# A nanobody against a Micromonospora DUF2795 protein

The target is a DUF2795 domain-containing protein from Micromonospora, possibly just one domain of it. The site combines an extended strand with a neighboring helical surface. All structures and binding effects here are model predictions, not experimental findings.

Target sequence: MATLVRQATPTSAHPPPTRAEKTLMTVTRTELAVHVEAAFTTGPATRDRILAHAAGSHARPEIIAVLQALPDKPYPTIRNLWYELGHVPIGS

Starting nanobody: EVQLAESGGGLVEPGGSLRLSCAASGRITSNNPLGWGRQAPGKQRELVATIFRGGFTLYVDSVKGRFTISRDNAKNTVYLQMNSLKPEDTAVYYCNAYTLLGGGTLTESWGQGTQVTVSS

Computed backbone of the complex, before any changes:
Amino acid sequence: MATLVRQATPTSAHPPPTRAEKTLMTVTRTELAVHVEAAFTTGPATRDRILAHAAGSHARPEIIAVLQALPDKPYPTIRNLWYELGHVPIGS
Amino acid sequence: EVQLAESGGGLVEPGGSLRLSCAASGRITSNNPLGWGRQAPGKQRELVATIFRGGFTLYVDSVKGRFTISRDNAKNTVYLQMNSLKPEDTAVYYCNAYTLLGGGTLTESWGQGTQVTVSS
């Protein structure tokens, strides 16, 4: 029978502030489209419905972060989405 | 600059629980998504859970219903409550954060990790 052992972090052993490992990441409109186009099949979509569709299609957090930065308003078509994301590269 | 400091890891029996904490500081606000990833021996790091501004959350399927991510915006601290732990959850758990730079570009920052071991 295994013994449960809880290892507590000593107060006096708090590590100094650790600089985070940092990586630059880029998303494209082509990637976004894969995750969001289904949100428009029944008509206009709100930001929340676009996010729900992306989450349901297992979008990575970078995709969700970009979509959450959209203005909180209805989007009549996916083209309205691209007007807000014109600074995002189209991609391959 | 972002600093991420994880704590709360340890040794626990299957079925047990642990709560991980990660204090985020530096150029980070409540608008930055915060989350957790893990790396098991011999495997690539995988994302586990992320919490976004406004409380929107994502989970990897293998932890849904067992793990809960939450944050305290006043402290810029993110938590991972891990219940019903399985040996497969054994890994180094890393805190992460995202910063949007614009133009579809982000940075992803990772902490140094805290060990979680689930074993009989």
């Amino acid at each position: 029978m295994a013994t449960l052992v809880r290892q507590a972090t000593p107060t006096s052993a708090h590590p100094p502030p650790t600089r985070a490992e940092k990586t630059l990441m880029t998303v494209t409109r082509t990637e976004l489209a894969v995750h969001v186009e289904a949100a428009f099949t029944t008509g206009p979509a709100t930001r929340d419905r676009i996010l729900a569709h992306a989450a349901g299609s297992h979008a990575r957090p970078e995709i969700i972060a970009v979509l959450q930065a959209l203005p909180d308003k209805p989007y009549p078509t996916i083209r309205n989405l691209w007007y807000e994301l014109g600074h995002v590269p189209i991609g391959s | 600059e972002v600093q991420l400091a994880e704590s709360g890891g340890g040794l626990v029996e299957p079925g047990g629980s642990l709560r991980l904490s990660c204090a985020a500081s530096g150029r980070i606000t409540s608008n930055n998504p915060l989350g957790w990833g893990r790396q098991a021996p011999g495997k690539q790091r995988e994302l586990v859970a992320t919490i976004f501004r406004g409380g929107f959350t994502l989970y990897v399927d293998s932890v849904k219903g067992r793990f809960t991510i939450s944050r305290d915006n006043a402290k810029n601290t993110v938590y991972l409550q891990m219940n019903s732990l399985k040996p497969e959850d054994t890994a180094v758990y890393y805190c992460n954060a995202y910063t949007l730079l614009g133009g579809g570009t982000l940075t992803e920052s990772w902490g140094q990790g805290t060990q979680v071991t689930v074993s009989s």

Numbering is sequential along each chain rather than following an antibody scheme. Initially, the binder's CDR3 loop pairs backbone to backbone with the target strand, hydrogen-bonding to Thr23, Met25 and Val27, while CDR2 rests against target Ala55, Pro61, Ile64 and Ala65. Every change is made in the running best, initially the starting nanobody.

## The CDR3 loop

Does p.Thr105Pro hurt or help predicted binding? It hurts. Binder Thr105 lies against target Leu24, whereas the mutant has no reliably modelled pose. Proline restricts the backbone, which may disturb the strand pairing on either side.

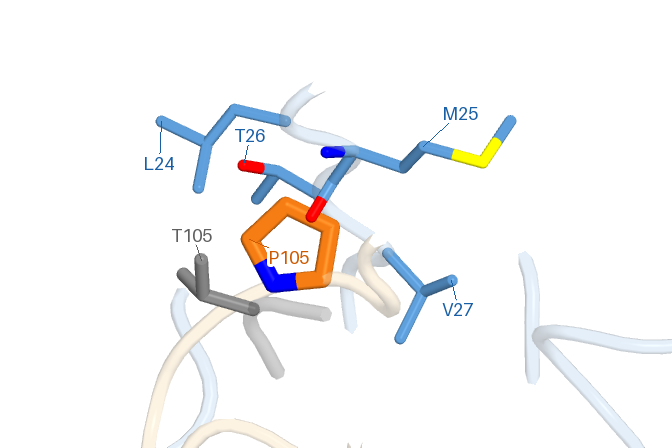
The p.Thr105Pro mutant is overlaid on the earlier pose near target Leu24 to Val27, with the old side chain gray, the new one orange and target residues blue. The close-ups each come from a single predicted structure, whose polar contacts are dashed; the description keeps to bonds found in a majority of the models.

Is p.Glu108Thr predicted to bind worse than the running best? No, better, and it is carried forward. Binder Glu108 touches target Met25 but sits near the likewise negative target Glu62. Threonine gives up the Met25 contact and keeps the backbone bond to target Thr23, while binder Thr105 gains a hydrogen bond to target Thr26. Relief of charge repulsion probably contributes.

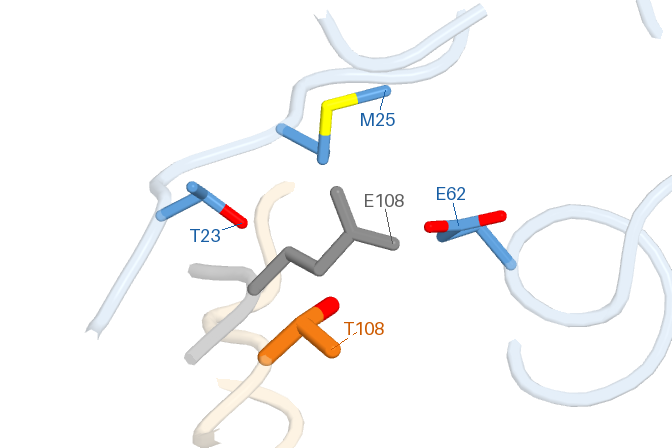
The p.Glu108Thr change is shown with target Thr23, Met25 and Glu62.

Does p.Leu101Glu retain, exceed or fall short of the running best's predicted binding? It falls far short. Binder Leu101, in CDR3, only grazes target Leu24, yet the mutant has no dependable pose. So faint a contact does not explain the loss.

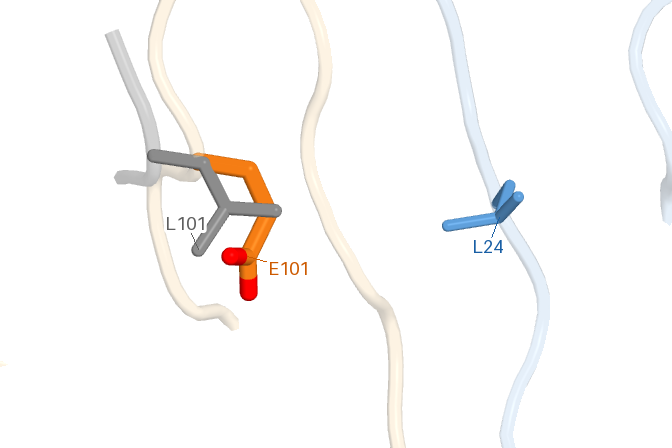
The p.Leu101Glu change is shown with target Leu24.

Is p.Thr107Leu expected to hurt or help binding? It helps, and joins the running best. Binder Thr107 hardly reaches target Thr23 and Leu24, while leucine settles against target Lys22 and Leu24. The added nonpolar contact apparently outweighs binder Phe56 losing touch with target Leu51.

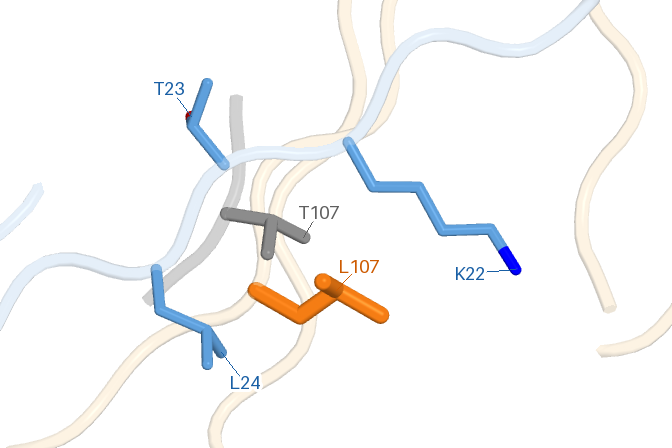
The p.Thr107Leu change is shown with target Lys22, Thr23 and Leu24.

## CDR2 and the CDR3 turn

Is p.Leu58Trp worse in predicted binding than the running best? Yes, worse. Binder Leu58, in CDR2, covers target Ala55, Pro61 and Ile64. Tryptophan keeps only Pro61 and adds a hydrogen bond to the backbone of target Ala59. Despite gains at binder Tyr98 and Leu100, the hydrogen bond from binder Asp61 to target His58 disappears. Leucine seems to fit this nonpolar patch better.

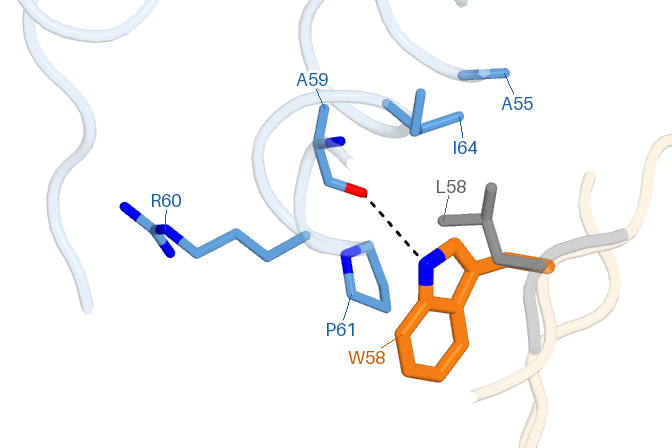
The p.Leu58Trp change is shown with target Ala55, Ala59, Pro61 and Ile64.

Does p.Gly104Ile match, exceed or trail the running best's computed binding? It trails by a wide margin. Binder Gly104 forms a backbone bond with target Val27. Isoleucine preserves it and adds contacts with target Thr26, His87 and Val88, but binder Leu58 leaves target Pro61. Bulk here may unsettle the wider interface.

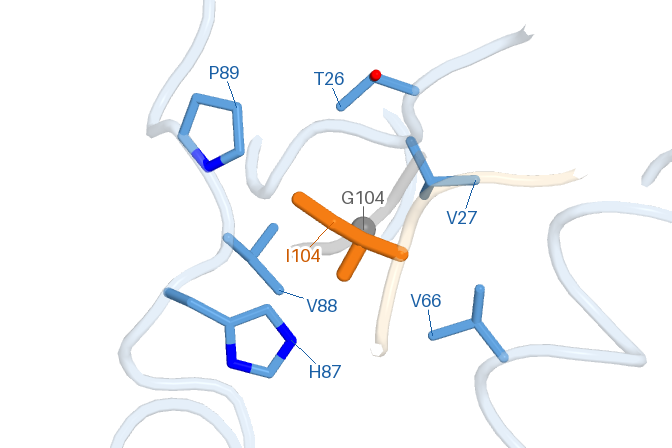
The p.Gly104Ile change is shown with target Thr26, Val27, His87 and Val88.

Does p.Arg53Ser hurt or help modelled binding? It hurts badly. Binder Arg53, in CDR2, lies against target Gln68 and hydrogen-bonds to it through both side chain and backbone. Serine keeps only the bond from its own backbone, and binder Asp61 releases target His58. Arginine's reach appears to be worth its proximity to the positive target Arg47.

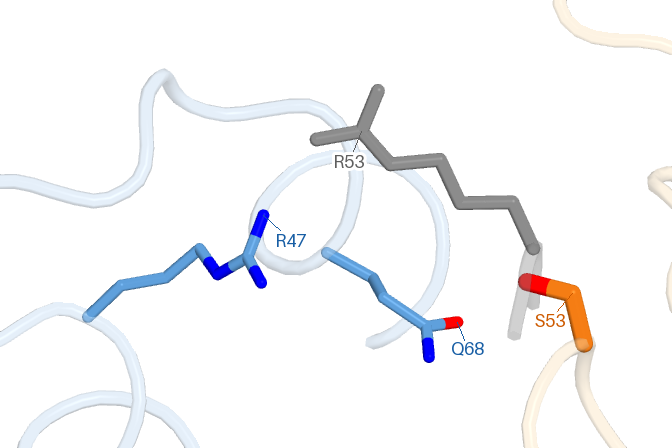
The p.Arg53Ser change is shown with target Arg47 and Gln68.

## Along the paired strand

Is p.Leu106His expected to bind worse than the running best? Yes, far worse. Like binder Leu106, histidine bonds to target Met25 through the backbone and touches target Glu62. However, the pose moves, and binder Leu58 loses target Ala55, Pro61 and Ile64. A polar ring may be unwelcome where strand meets helix.

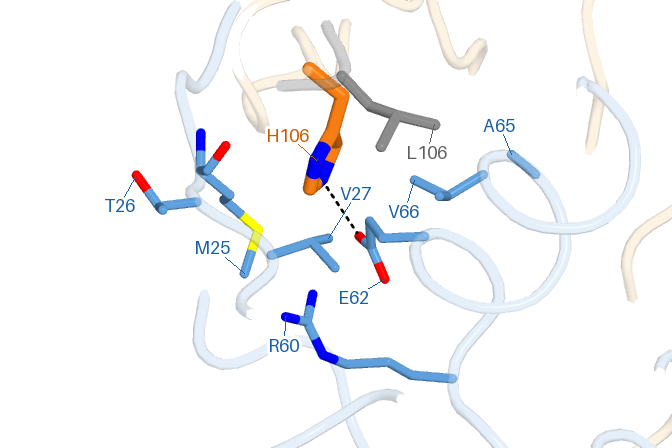
The p.Leu106His change is shown with target Met25, Val27, Glu62, Ala65 and Val66.

Does p.Thr108Pro keep, exceed or fall below the running best's predicted binding? It falls far below. Binder Thr108 pairs with the backbone of target Thr23, and the mutant yields no trustworthy pose. Proline lacks an amide hydrogen, so it probably interrupts the pairing that both glutamate and threonine support.

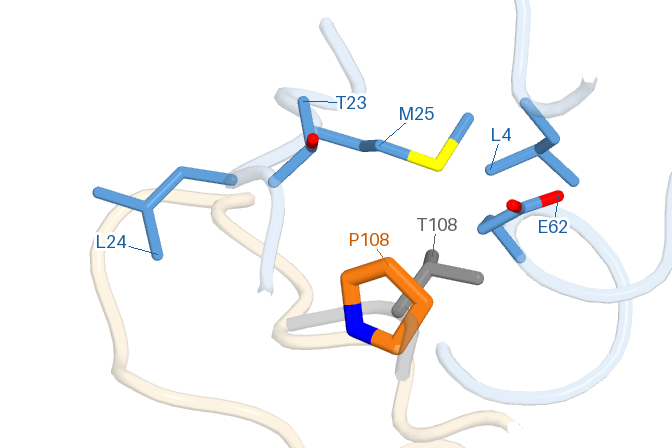
The p.Thr108Pro change is shown with target Thr23, Leu24, Met25 and Glu62.

Is p.Thr105His predicted to hurt or help binding? Neither, so threonine stays. Histidine retains the hydrogen bond to target Thr26 and also leans on that residue. Binder Phe56 regains target Leu51, while binder Leu107 loses target Leu24. Either polar side chain seems acceptable here.

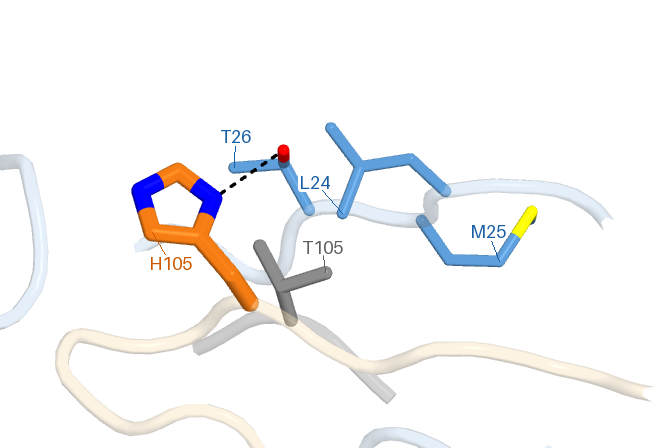
The p.Thr105His change is shown with target Leu24, Met25 and Thr26.

## The helix face and the Val27 region

Is p.Phe52Tyr worse in computed binding than the running best? Yes, much worse. Binder Phe52, in CDR2, spans target Pro61, Ile64 and Ala65. Tyrosine loses Ala65, and binder Thr50, Phe56 and Leu58 each shed a contact. This nonpolar surface probably accommodates the extra hydroxyl poorly.

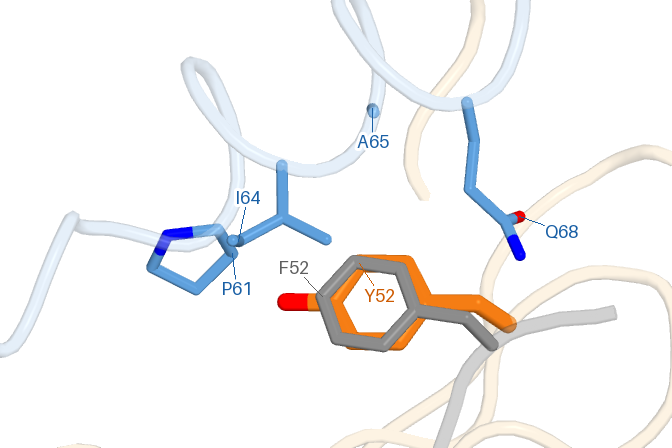
The p.Phe52Tyr change is shown with target Pro61, Ile64, Ala65 and Gln68.

Does p.Gly104Met retain, exceed or fall short of the running best's modelled binding? It falls far short. Methionine reaches target Val66, Leu85 and Val88 but forfeits glycine's backbone bond to target Val27. Binder Leu58 also loses target Pro61 and Ile64, and binder Asp61 loses target His58. The new packing seems to cost established contacts.

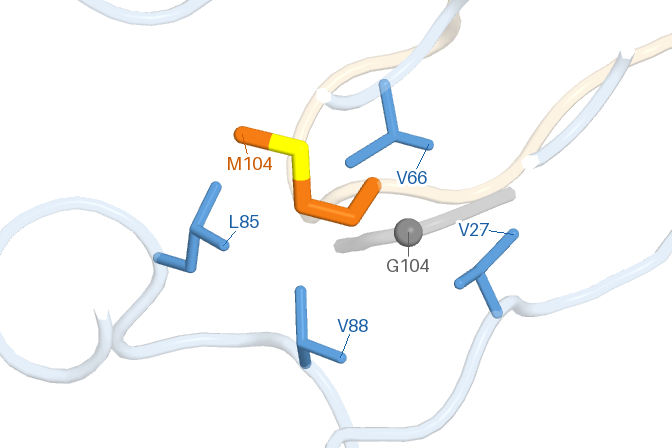
The p.Gly104Met change is shown with target Val27, Val66, Leu85 and Val88.

Does p.Gly104Arg hurt or help predicted binding? It hurts greatly. Glycine pairs with target Val27, whereas arginine leaves the pose uncertain. A long, charged side chain plausibly fits badly among the mostly nonpolar residues nearby.

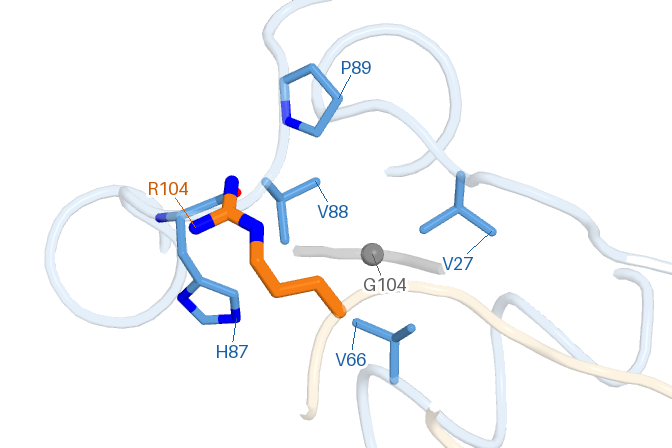
The p.Gly104Arg mutant is overlaid on the earlier pose near target Val27, Val66, His87 and Val88.

Is p.Gly104Trp predicted to bind worse than the running best? Yes, though less severely than the other replacements here. Tryptophan keeps the backbone bond to target Val27, contacts target Val66, Leu85 and Val88, and hydrogen-bonds to Leu85's backbone. Binder Phe52 loses target Ala65, and binder Leu58 loses target Pro61. Since the largest replacement suffers least, size alone is no explanation. Glycine's backbone freedom may matter, with tryptophan's contacts partly compensating.

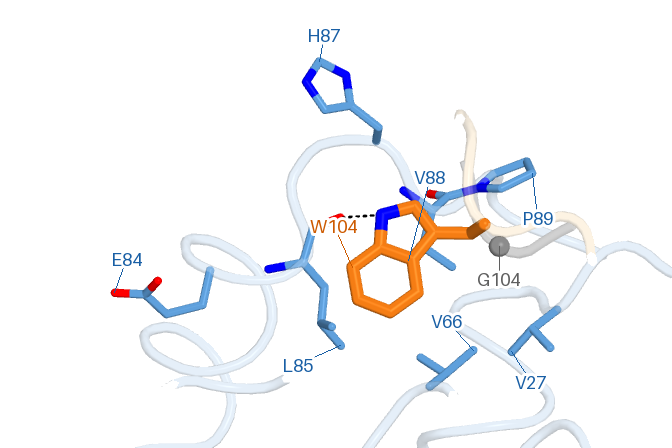
The p.Gly104Trp change is shown with target Val27, Val66, Leu85 and Val88.

## CDR3 side chains

Does p.Leu106Ser match, exceed or trail the running best's expected binding? It trails far behind. Serine keeps the backbone bond to target Met25 but loses leucine's contact with target Glu62. Binder Arg53 and Leu58 lose packing on target Gln68 and Ile64, respectively. Backbone pairing alone seems insufficient here.

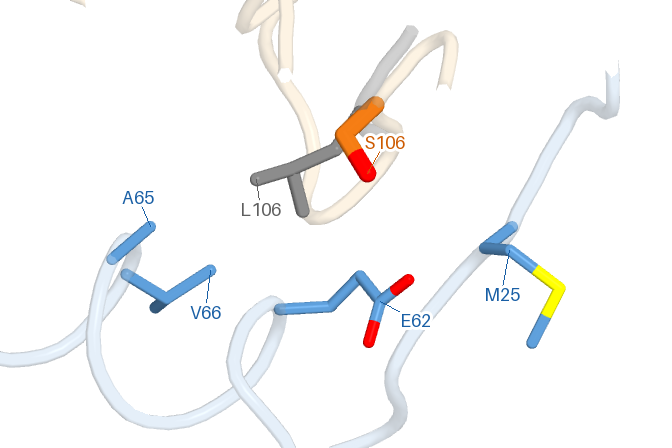
The p.Leu106Ser change is shown with target Met25, Glu62, Ala65 and Val66.

Is p.Leu101Pro expected to hurt or help binding? It hurts badly. Leucine's faint touch on target Leu24 gives way to no lasting contact, and the binder repositions. It gains packing on target Ala65 and Gln68 but loses hydrogen bonds to target Thr26 and His58, plus binder Leu58's contact with target Pro61. Together with the glutamate result, this suggests Leu101 helps shape the loop.

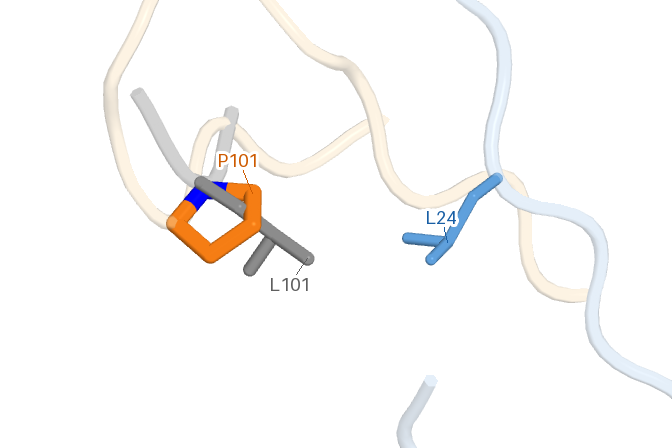
The p.Leu101Pro change is shown with target Leu24.

Is p.Leu107Tyr worse in modelled binding than the running best? Yes, worse. Both side chains rest on target Lys22 and Leu24, so the contacts leave the difference unexplained.

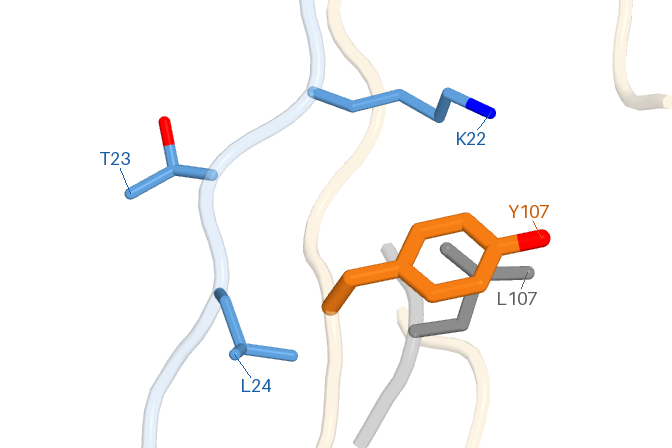
The p.Leu107Tyr change is shown with target Lys22, Thr23 and Leu24.

Does p.Leu106Phe retain, exceed or fall short of the running best's predicted binding? It exceeds it and is carried forward. Phenylalanine keeps leucine's backbone bond to target Met25 and contact with target Glu62, and adds target Val27, Ala65 and Val66, although binder Leu58 loses target Pro61. A large nonpolar ring appears to bridge strand and helix in a way polar histidine and serine cannot.

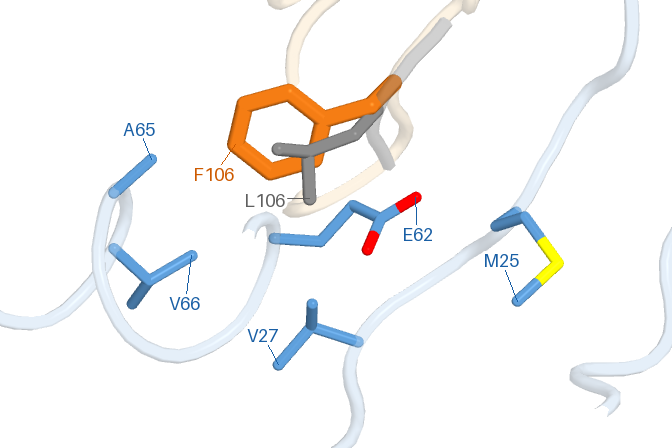
The p.Leu106Phe change is shown with target Met25, Val27, Glu62, Ala65 and Val66.

Does p.Tyr98Trp hurt or help computed binding? It hurts greatly. Both rings at this CDR3 position touch target Pro61 and Glu62. Binder Phe52 gains target Gln68, but binder Thr50 loses target Pro61 and binder Asp61 loses target His58. The larger ring may nudge its neighbors out of place.

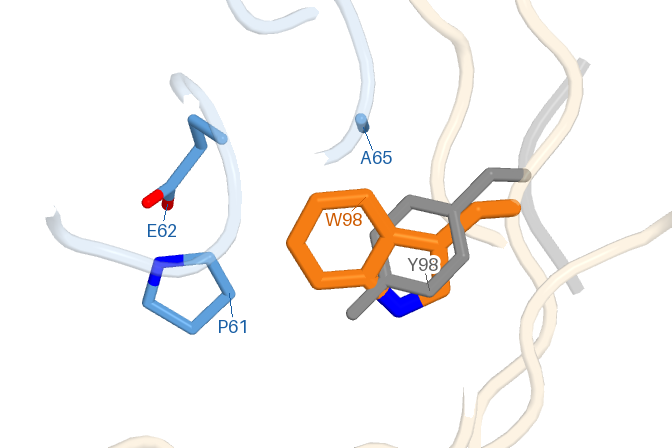
The p.Tyr98Trp change is shown with target Pro61, Glu62 and Ala65.

## What this target wants

The best design carries p.Leu106Phe+p.Thr107Leu+p.Glu108Thr. Its interface is confidently modelled, and its predicted binding is far better than the starting nanobody's.

Final nanobody: EVQLAESGGGLVEPGGSLRLSCAASGRITSNNPLGWGRQAPGKQRELVATIFRGGFTLYVDSVKGRFTISRDNAKNTVYLQMNSLKPEDTAVYYCNAYTLLGGGTFLTSWGQGTQVTVSS

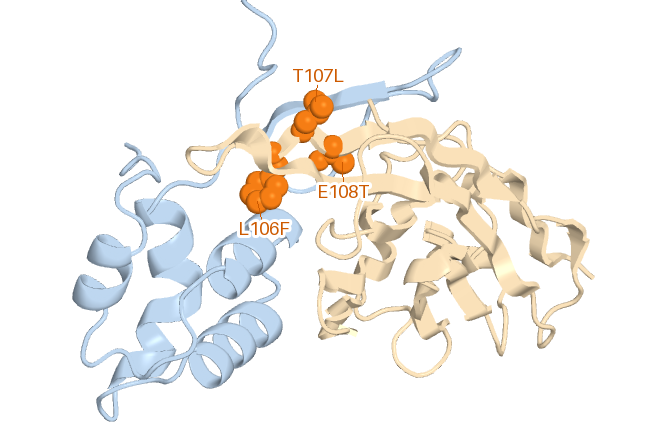
The final complex is shown with the target pale blue, the binder pale orange and the changed side chains as orange spheres.

The predictions favor continuous backbone pairing, with binder Gly104, Phe106, Thr108 and Trp110 meeting target Val27, Met25, Thr23 and Glu21. Along this strand, they favor glycine at binder position 104, a polar hydrogen-bonding side chain at 105, a large nonpolar ring at 106, leucine at 107 and a small neutral residue at 108. On the helical surface, they favor nonpolar binder Phe52 and Leu58, Tyr98 against target Pro61 and Glu62, and Arg53 reaching target Gln68. Binder Leu101 is worth keeping despite its minimal contact.

They disfavor proline at binder positions 101, 105 and 108, glutamate at 101 and 108, polar residues at 106, and larger side chains at 52, 58, 98 and 104. New local contacts are no guarantee of better predicted binding, especially when the hold on the helix loosens.